Client: One leucine on my target, an RTX toxin-activating lysine-acyltransferase from Elstera cyanobacteriorum, sits where both interface helices of my 82-residue minibinder meet it.

The target is: MTTPSDQQAPQTAQQTVAGTMGEICWLMSQSPAHKHLFMADLDWFVAPALLLGTYRIFRDPQKPIGVALWGKVSPEVRERLNGGILRLHPAEWNSGEIVRLIDLVAPFGHTDAMIADLKSVVPGIEIGGQES

The starting binder is: SPEIEAVLLLIEMLIRGLFGWDYPDEDYYPDYELDYNEDTIKLKLTLEGEEKVFDLDPNSPNFQDDLREIREFIIRVWRARR

In silico complex, binder last:
């Protein structure tokens, strides 16, 4: 949360592309499942969501605590995601009409609250295989 | 501006992700032309002989739409070459 001078807020690190990339990379570095990715993997895993705007960073008062990345995918892509495939071709992130969570990076927990918030903000989003 | 440099990075990442996925031994480079005015930037992007101009304003509520349009242009050019 920033001060009352927030007419400059659109250029803060929390709202900028560069700041968002940095926070996502930091979250991934805290995640056992994601810390094995190479920097080059950002080309297919993170960049598509940033250009599409299909991401949401979750925060506590001091820091980011998670990020959801989603796409609008075809039934074939949904089946691959349901089967546990993480790696999509960059063009597949908007391959169809199914709004589908691709990954939730939540190294500090709070997954249920993040999913509930995500459902309230992204109507019709499919979480993928399990809920709760 | 640092925000426009971040956008250029995203463009390069997408191009690498699209073309590098199918053609890992080839390098693809777009051409950029930037024209900076007070609070806006005109970006002329040329890729595979196709070009499009984008009016970017990082402070605009339309900025995310502009990023999406850049993505759609790049993907359209990539599909046309396949």

What surrounds that leucine?

Consultant: It is target L51, part of a greasy patch with V17, M21, A47 and L50. Acidic D43 lies at one edge, and the stretch from R87 to N94 forms another. The binder's first helix runs across the patch, its second covers L51 and L52, and its loop residue W21 lies against target R87 through P90. All structures here are computed, and each effect reflects a model's assessment of the interface, not a measurement.

Client: Each step changes the binder and is compared with the parent sequence, the best so far. What does L18R do? L18, in the first helix, rests against target P90.

Consultant: It is predicted to be severely damaging, and the model cannot place the binder reliably. Leucine probably suits the nonpolar proline ring better than a long, charged side chain does.

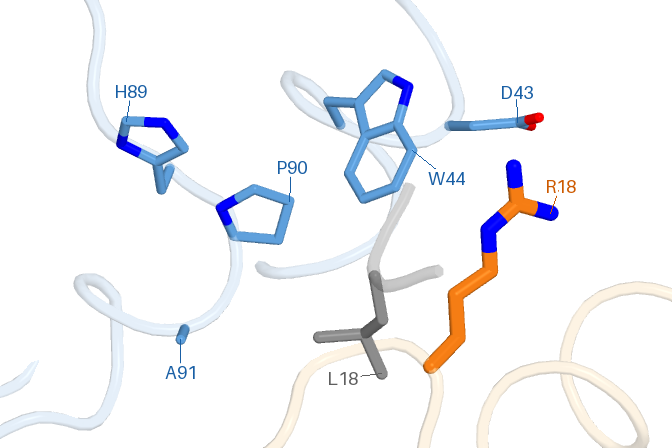
L18R near target H89, P90 and A91, with the old side chain in gray, the new one in orange and target residues in blue. In every panel, a dashed line is a polar contact in that particular model; the discussion ignores those that don't recur across predictions.

Client: And M13Y? M13, on the same helix, nestles among target M21, L42, D43 and A47.

Consultant: Predicted affinity falls sharply, leaving no trustworthy binding geometry. Methionine can bend to fit between those residues, whereas a broad, rigid ring likely cannot.

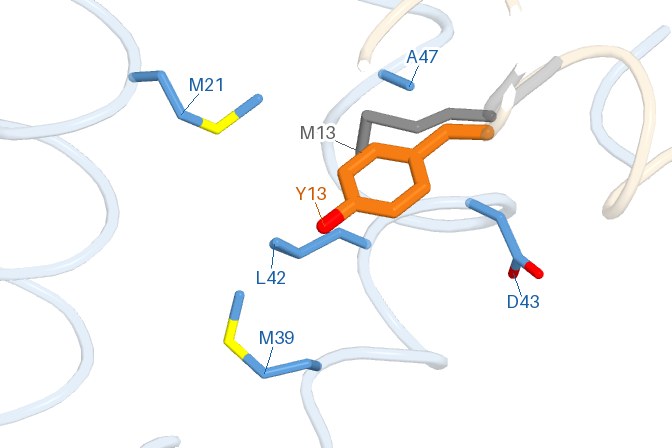
M13Y beside target M21, L42, D43 and A47.

Client: What about M13R+R71K? M13 sits as before. R71, in the second helix, touches target L51 and L52 and hydrogen-bonds to N94 and the P90 backbone.

Consultant: The pair is predicted to destabilize the complex greatly, and the binder's position becomes uncertain. Lysine may fail to reproduce arginine's spread of hydrogen bonds, but this step cannot separate the two changes.

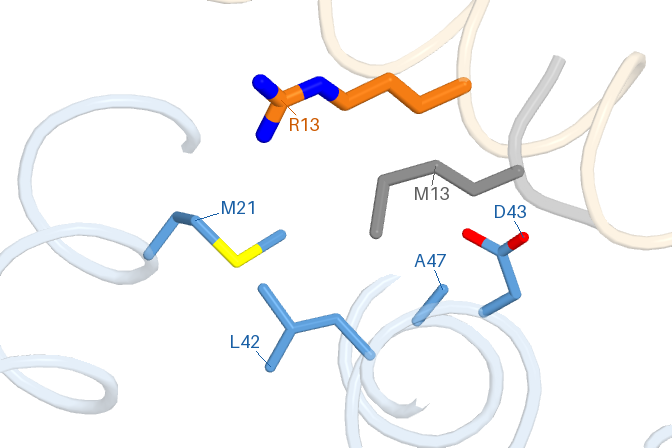
M13R, laid onto the earlier design's pose, with target M21, L42, D43 and A47.

Client: How does A6V+G17L fare? In the first helix, A6 meets target V17 and A18, while G17 only grazes D43 and P90.

Consultant: The modelled interface deteriorates badly, with no dependable arrangement to inspect. Both changes add bulk facing the target, so either might keep the helix from settling.

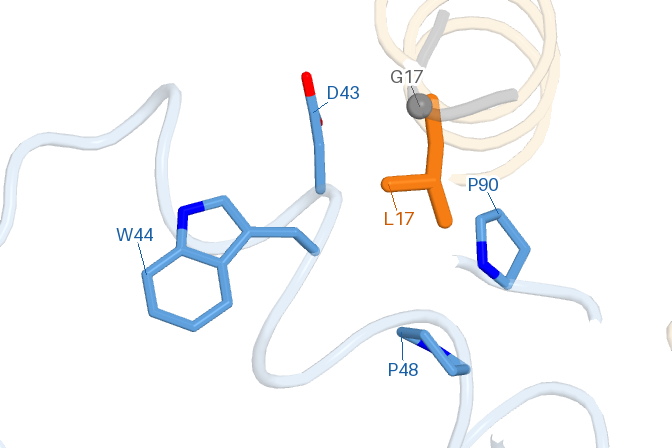
G17L near target D43, W44, P48 and P90.

Client: What about L18D, at the leucine resting on target P90?

Consultant: The modelled interaction gets weaker, so the starting binder remains the parent sequence. D18 touches target H89 and forms backbone-mediated hydrogen bonds with H89 and A91, while binder L14 gains A47 and P48. However, the P90 contact disappears, as do the bonds from binder Q64 to L50 and from binder R71 to N94. With either charge unfavorable here, nonpolar cover for P90 seems to matter.

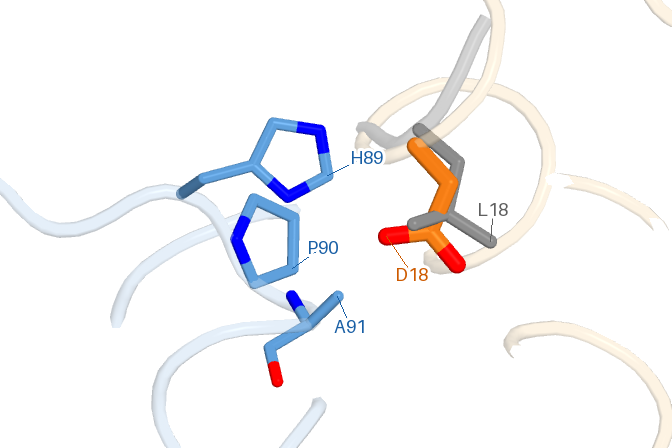
L18D with target H89, P90 and A91.

Client: And E3Q+L14R? In the first helix, E3 touches target T16 and V17 and hydrogen-bonds to the V17 backbone. L14 leans on L51.

Consultant: Predicted affinity falls steeply, and no credible docking emerges. Forcing a charge into the greasy patch at position 14 is the natural suspect, though E3Q may contribute.

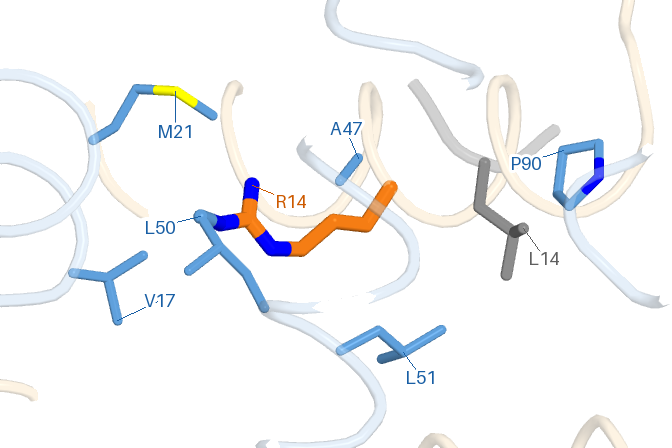
L14R among target V17, M21, A47, L50, L51 and P90.

Client: What happens with F73W+R82Q? F73 is in the second helix and R82 ends the chain. Neither consistently touches the target.

Consultant: This is predicted to be advantageous, and it becomes the parent sequence. The new residues also stay off the target, while binder R71 loses its L51 contact and binder W78 loses A91. The contacts don't explain the gain, which may arise within the binder's own fold.

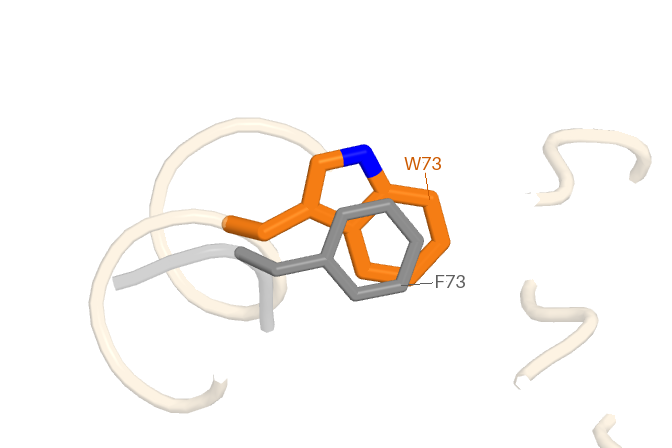
F73W, with no target residue close enough to be drawn.

Client: And P30A, in a binder loop that has no regular contact with the target?

Consultant: The modelled interface improves, so A30 joins the parent sequence. It stays clear of the target, but binder R71 regains L51. Removing proline's backbone constraint perhaps lets the binder settle differently.

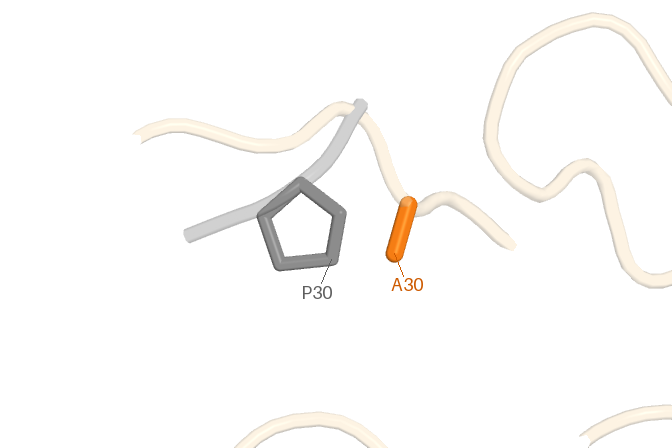
P30A, with the old binder laid onto the new pose and no target residue near enough to show.

Client: What if W73F restores phenylalanine at that second-helix position away from the interface?

Consultant: That is predicted to destabilize the complex, so W73 stays. Binder D22 gains a hydrogen bond to target H89 and binder W78 recovers A91, but binder F63 loses V17. This step isolates position 73 and suggests that tryptophan itself helps, possibly by supporting the helix that faces the target.

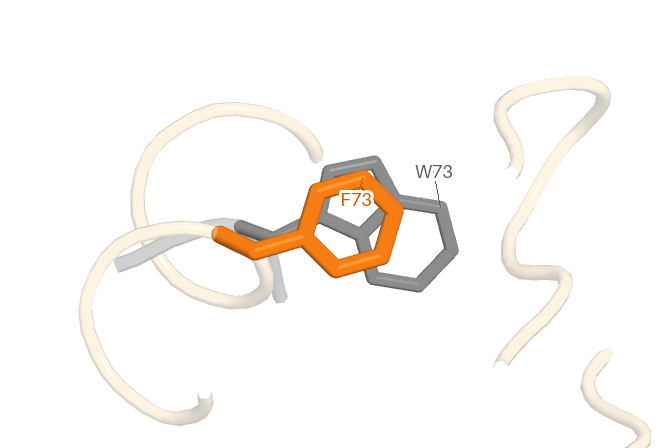
W73F, without any target residue in drawing range.

Client: How about Q64E? Q64, in the second helix, hydrogen-bonds to the backbone of target L51 and touches G53.

Consultant: The modelled interaction gets much weaker. E64 keeps no lasting hold on the target. Glutamine's amide can donate a hydrogen bond to a backbone carbonyl, whereas glutamate, despite its similar shape, offers no donor and is likely repelled.

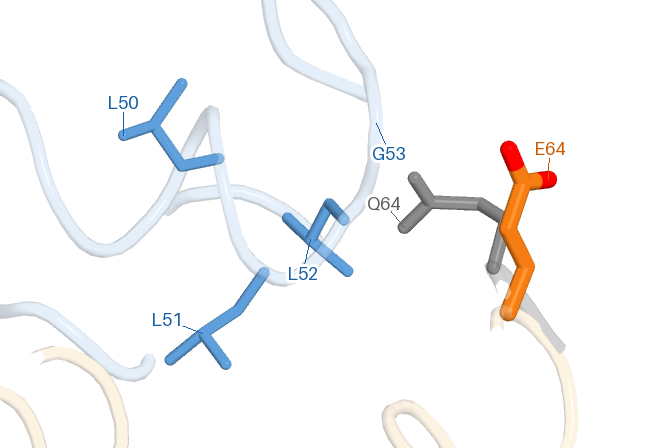
Q64E beside target L50, L51, L52 and G53.

Client: And R68H, one turn along? R68 lies against target L52 and hydrogen-bonds to its backbone.

Consultant: Predicted affinity falls, and the change is dropped. H68 still touches L52 but lacks the hydrogen bond, while binder V7 picks up target V17. The stiff ring may fit awkwardly here, though the contacts don't settle the cause.

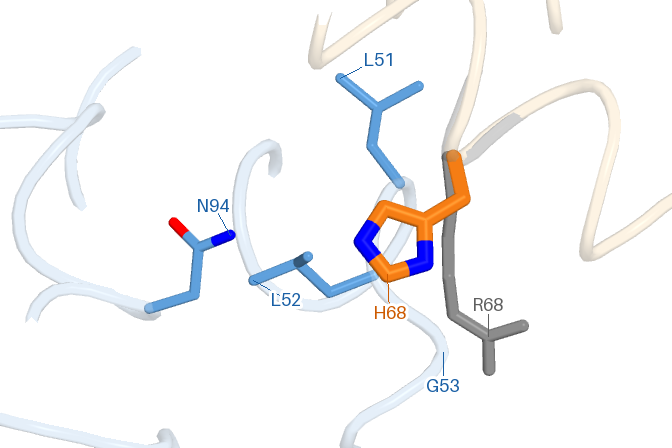
R68H near target L51, L52, G53 and N94.

Client: What does R71Y do? R71 touches target L51 and L52 and bonds to N94 and the P90 backbone.

Consultant: It is predicted to stabilize the complex and enters the parent sequence. Y71 lies against P48, L52 and N94 and keeps a hydrogen bond to the P90 backbone. Binder R68 regains a backbone bond with L51 and binder W78 returns to A91, although binder F63 leaves V17. Tyrosine plausibly suits this spot because its ring covers nonpolar surface while its hydroxyl supplies a donor.

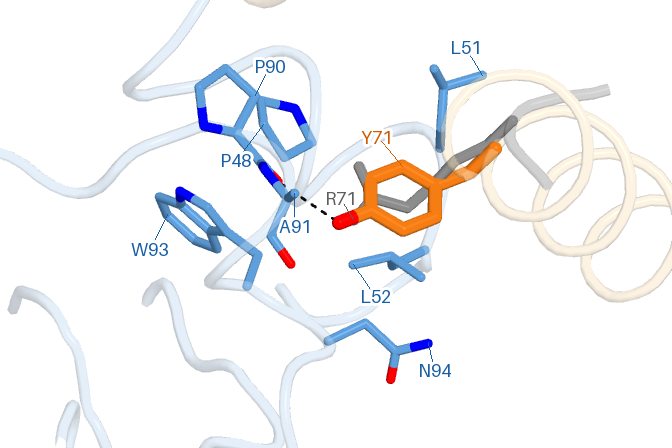
R71Y among target P48, L51, L52, P90, A91, W93 and N94.

Client: What about E3D+R68Q? E3 holds target T16 and V17. R68 touches L52 and bonds to the backbones of L51 and L52.

Consultant: The pair is predicted to be tolerated, with no real gain, so the parent sequence stands. D3 keeps T16 and the V17 backbone bond, and binder V7 takes up contact with V17. Q68 touches L52 without either hydrogen bond, and binder W78 loses A91. The bonds at 68 look dispensable, unless the changes offset each other.

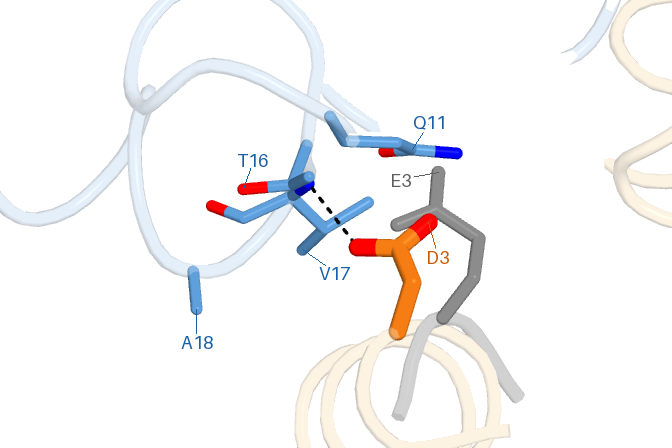
E3D, with the old binder laid onto the new pose, near target Q11, T16, V17 and A18.

Client: And R68T alone, at that same arginine bonded to target L51 and L52?

Consultant: Predicted affinity is essentially unchanged, and R68 is retained. T68 keeps only the backbone-to-backbone bond with L51, while binder Q64 gains a bond to the L52 backbone, which may compensate. Arginine's length and charge appear unnecessary here.

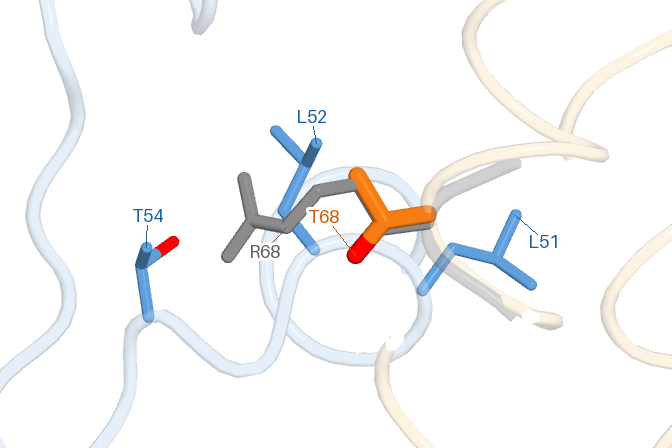
R68T beside target L51, L52 and T54.

Client: How does R16M+L67E turn out? R16, in the first helix, forms a salt bridge with target D43. L67, in the second, rests on L51.

Consultant: The modelled interface deteriorates, so neither is kept. M16 only brushes D43, E67 still meets L51, and binder D22 gains a hydrogen bond to H89. Either the lost salt bridge or the charge beside a leucine could be responsible.

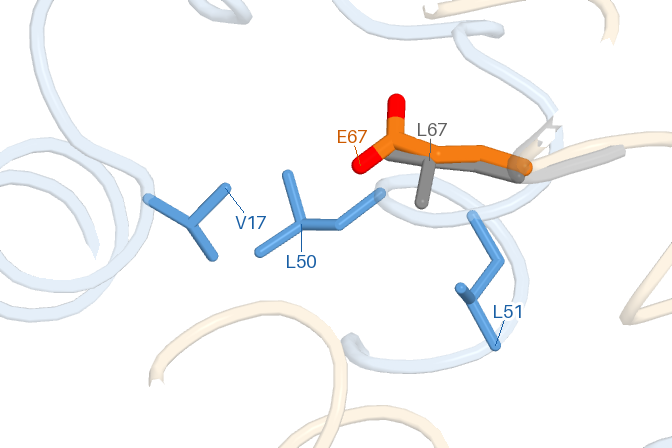
L67E with target V17, L50 and L51.

Client: What about M13R by itself, where methionine sits among target M21, L42, D43 and A47?

Consultant: It is predicted to be tolerated but brings no advantage, so M13 stays. R13 gives up M21 and A47, keeps L42 and forms a salt bridge with D43, while binder V7 gains V17. The flexible chain apparently trades nonpolar contact for charge pairing. That casts suspicion on R71K in the earlier pair, although the parent sequence has changed since then.

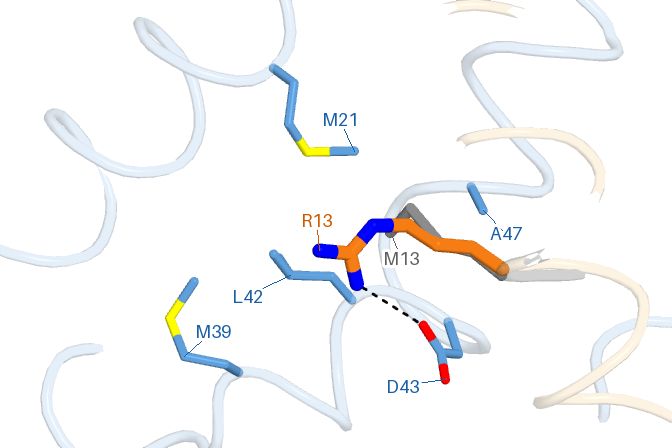
M13R near target M21, M39, L42, D43 and A47.

Client: Which design comes out best overall?

Consultant: The one carrying P30A+R71Y+F73W+R82Q. Its modelled interaction is much stronger than at the start, and its interface is predicted with confidence. Of those changes, only Y71 touches the target.

Its sequence is: SPEIEAVLLLIEMLIRGLFGWDYPDEDYYADYELDYNEDTIKLKLTLEGEEKVFDLDPNSPNFQDDLREIYEWIIRVWRARQ

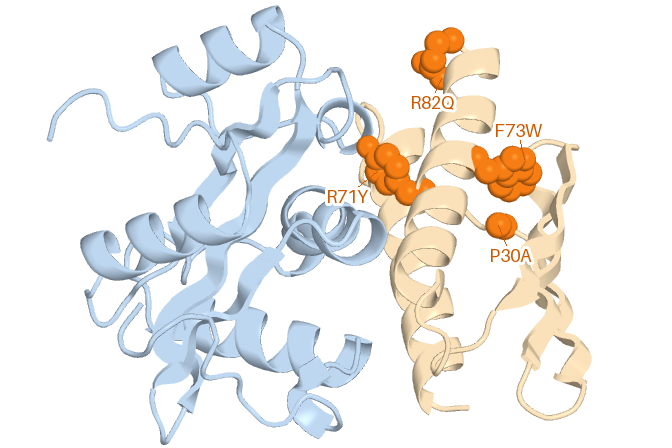
The whole final complex, with the target in pale blue, the binder in pale orange and side chains that differ from the start as orange spheres.

Client: So what does this target want from a binder?

Consultant: The predictions favor a nonpolar core, with binder L10, L14 and L67 around target L51, L18 against P90, and W21 along R87 to P90 and W44. Position 13 suits a flexible chain, methionine or arginine, and R16 pairs with target D43. The second helix does best with a hydrogen-bond donor at Q64 for the L51 backbone, and a tyrosine at 71 that covers P48 and L52 while bonding to P90. Position 68 accepts threonine, and apparently glutamine, but histidine less well. Away from the interface, W73 and A30 are preferred.

The predictions argue against charge at 18, an acid at 64 and a bulky ring at 13. With less certainty, because these changes come in pairs, they also discourage charge at 14 or 67, added bulk at 6 or 17, lysine at 71 and giving up the salt bridge from R16 to target D43.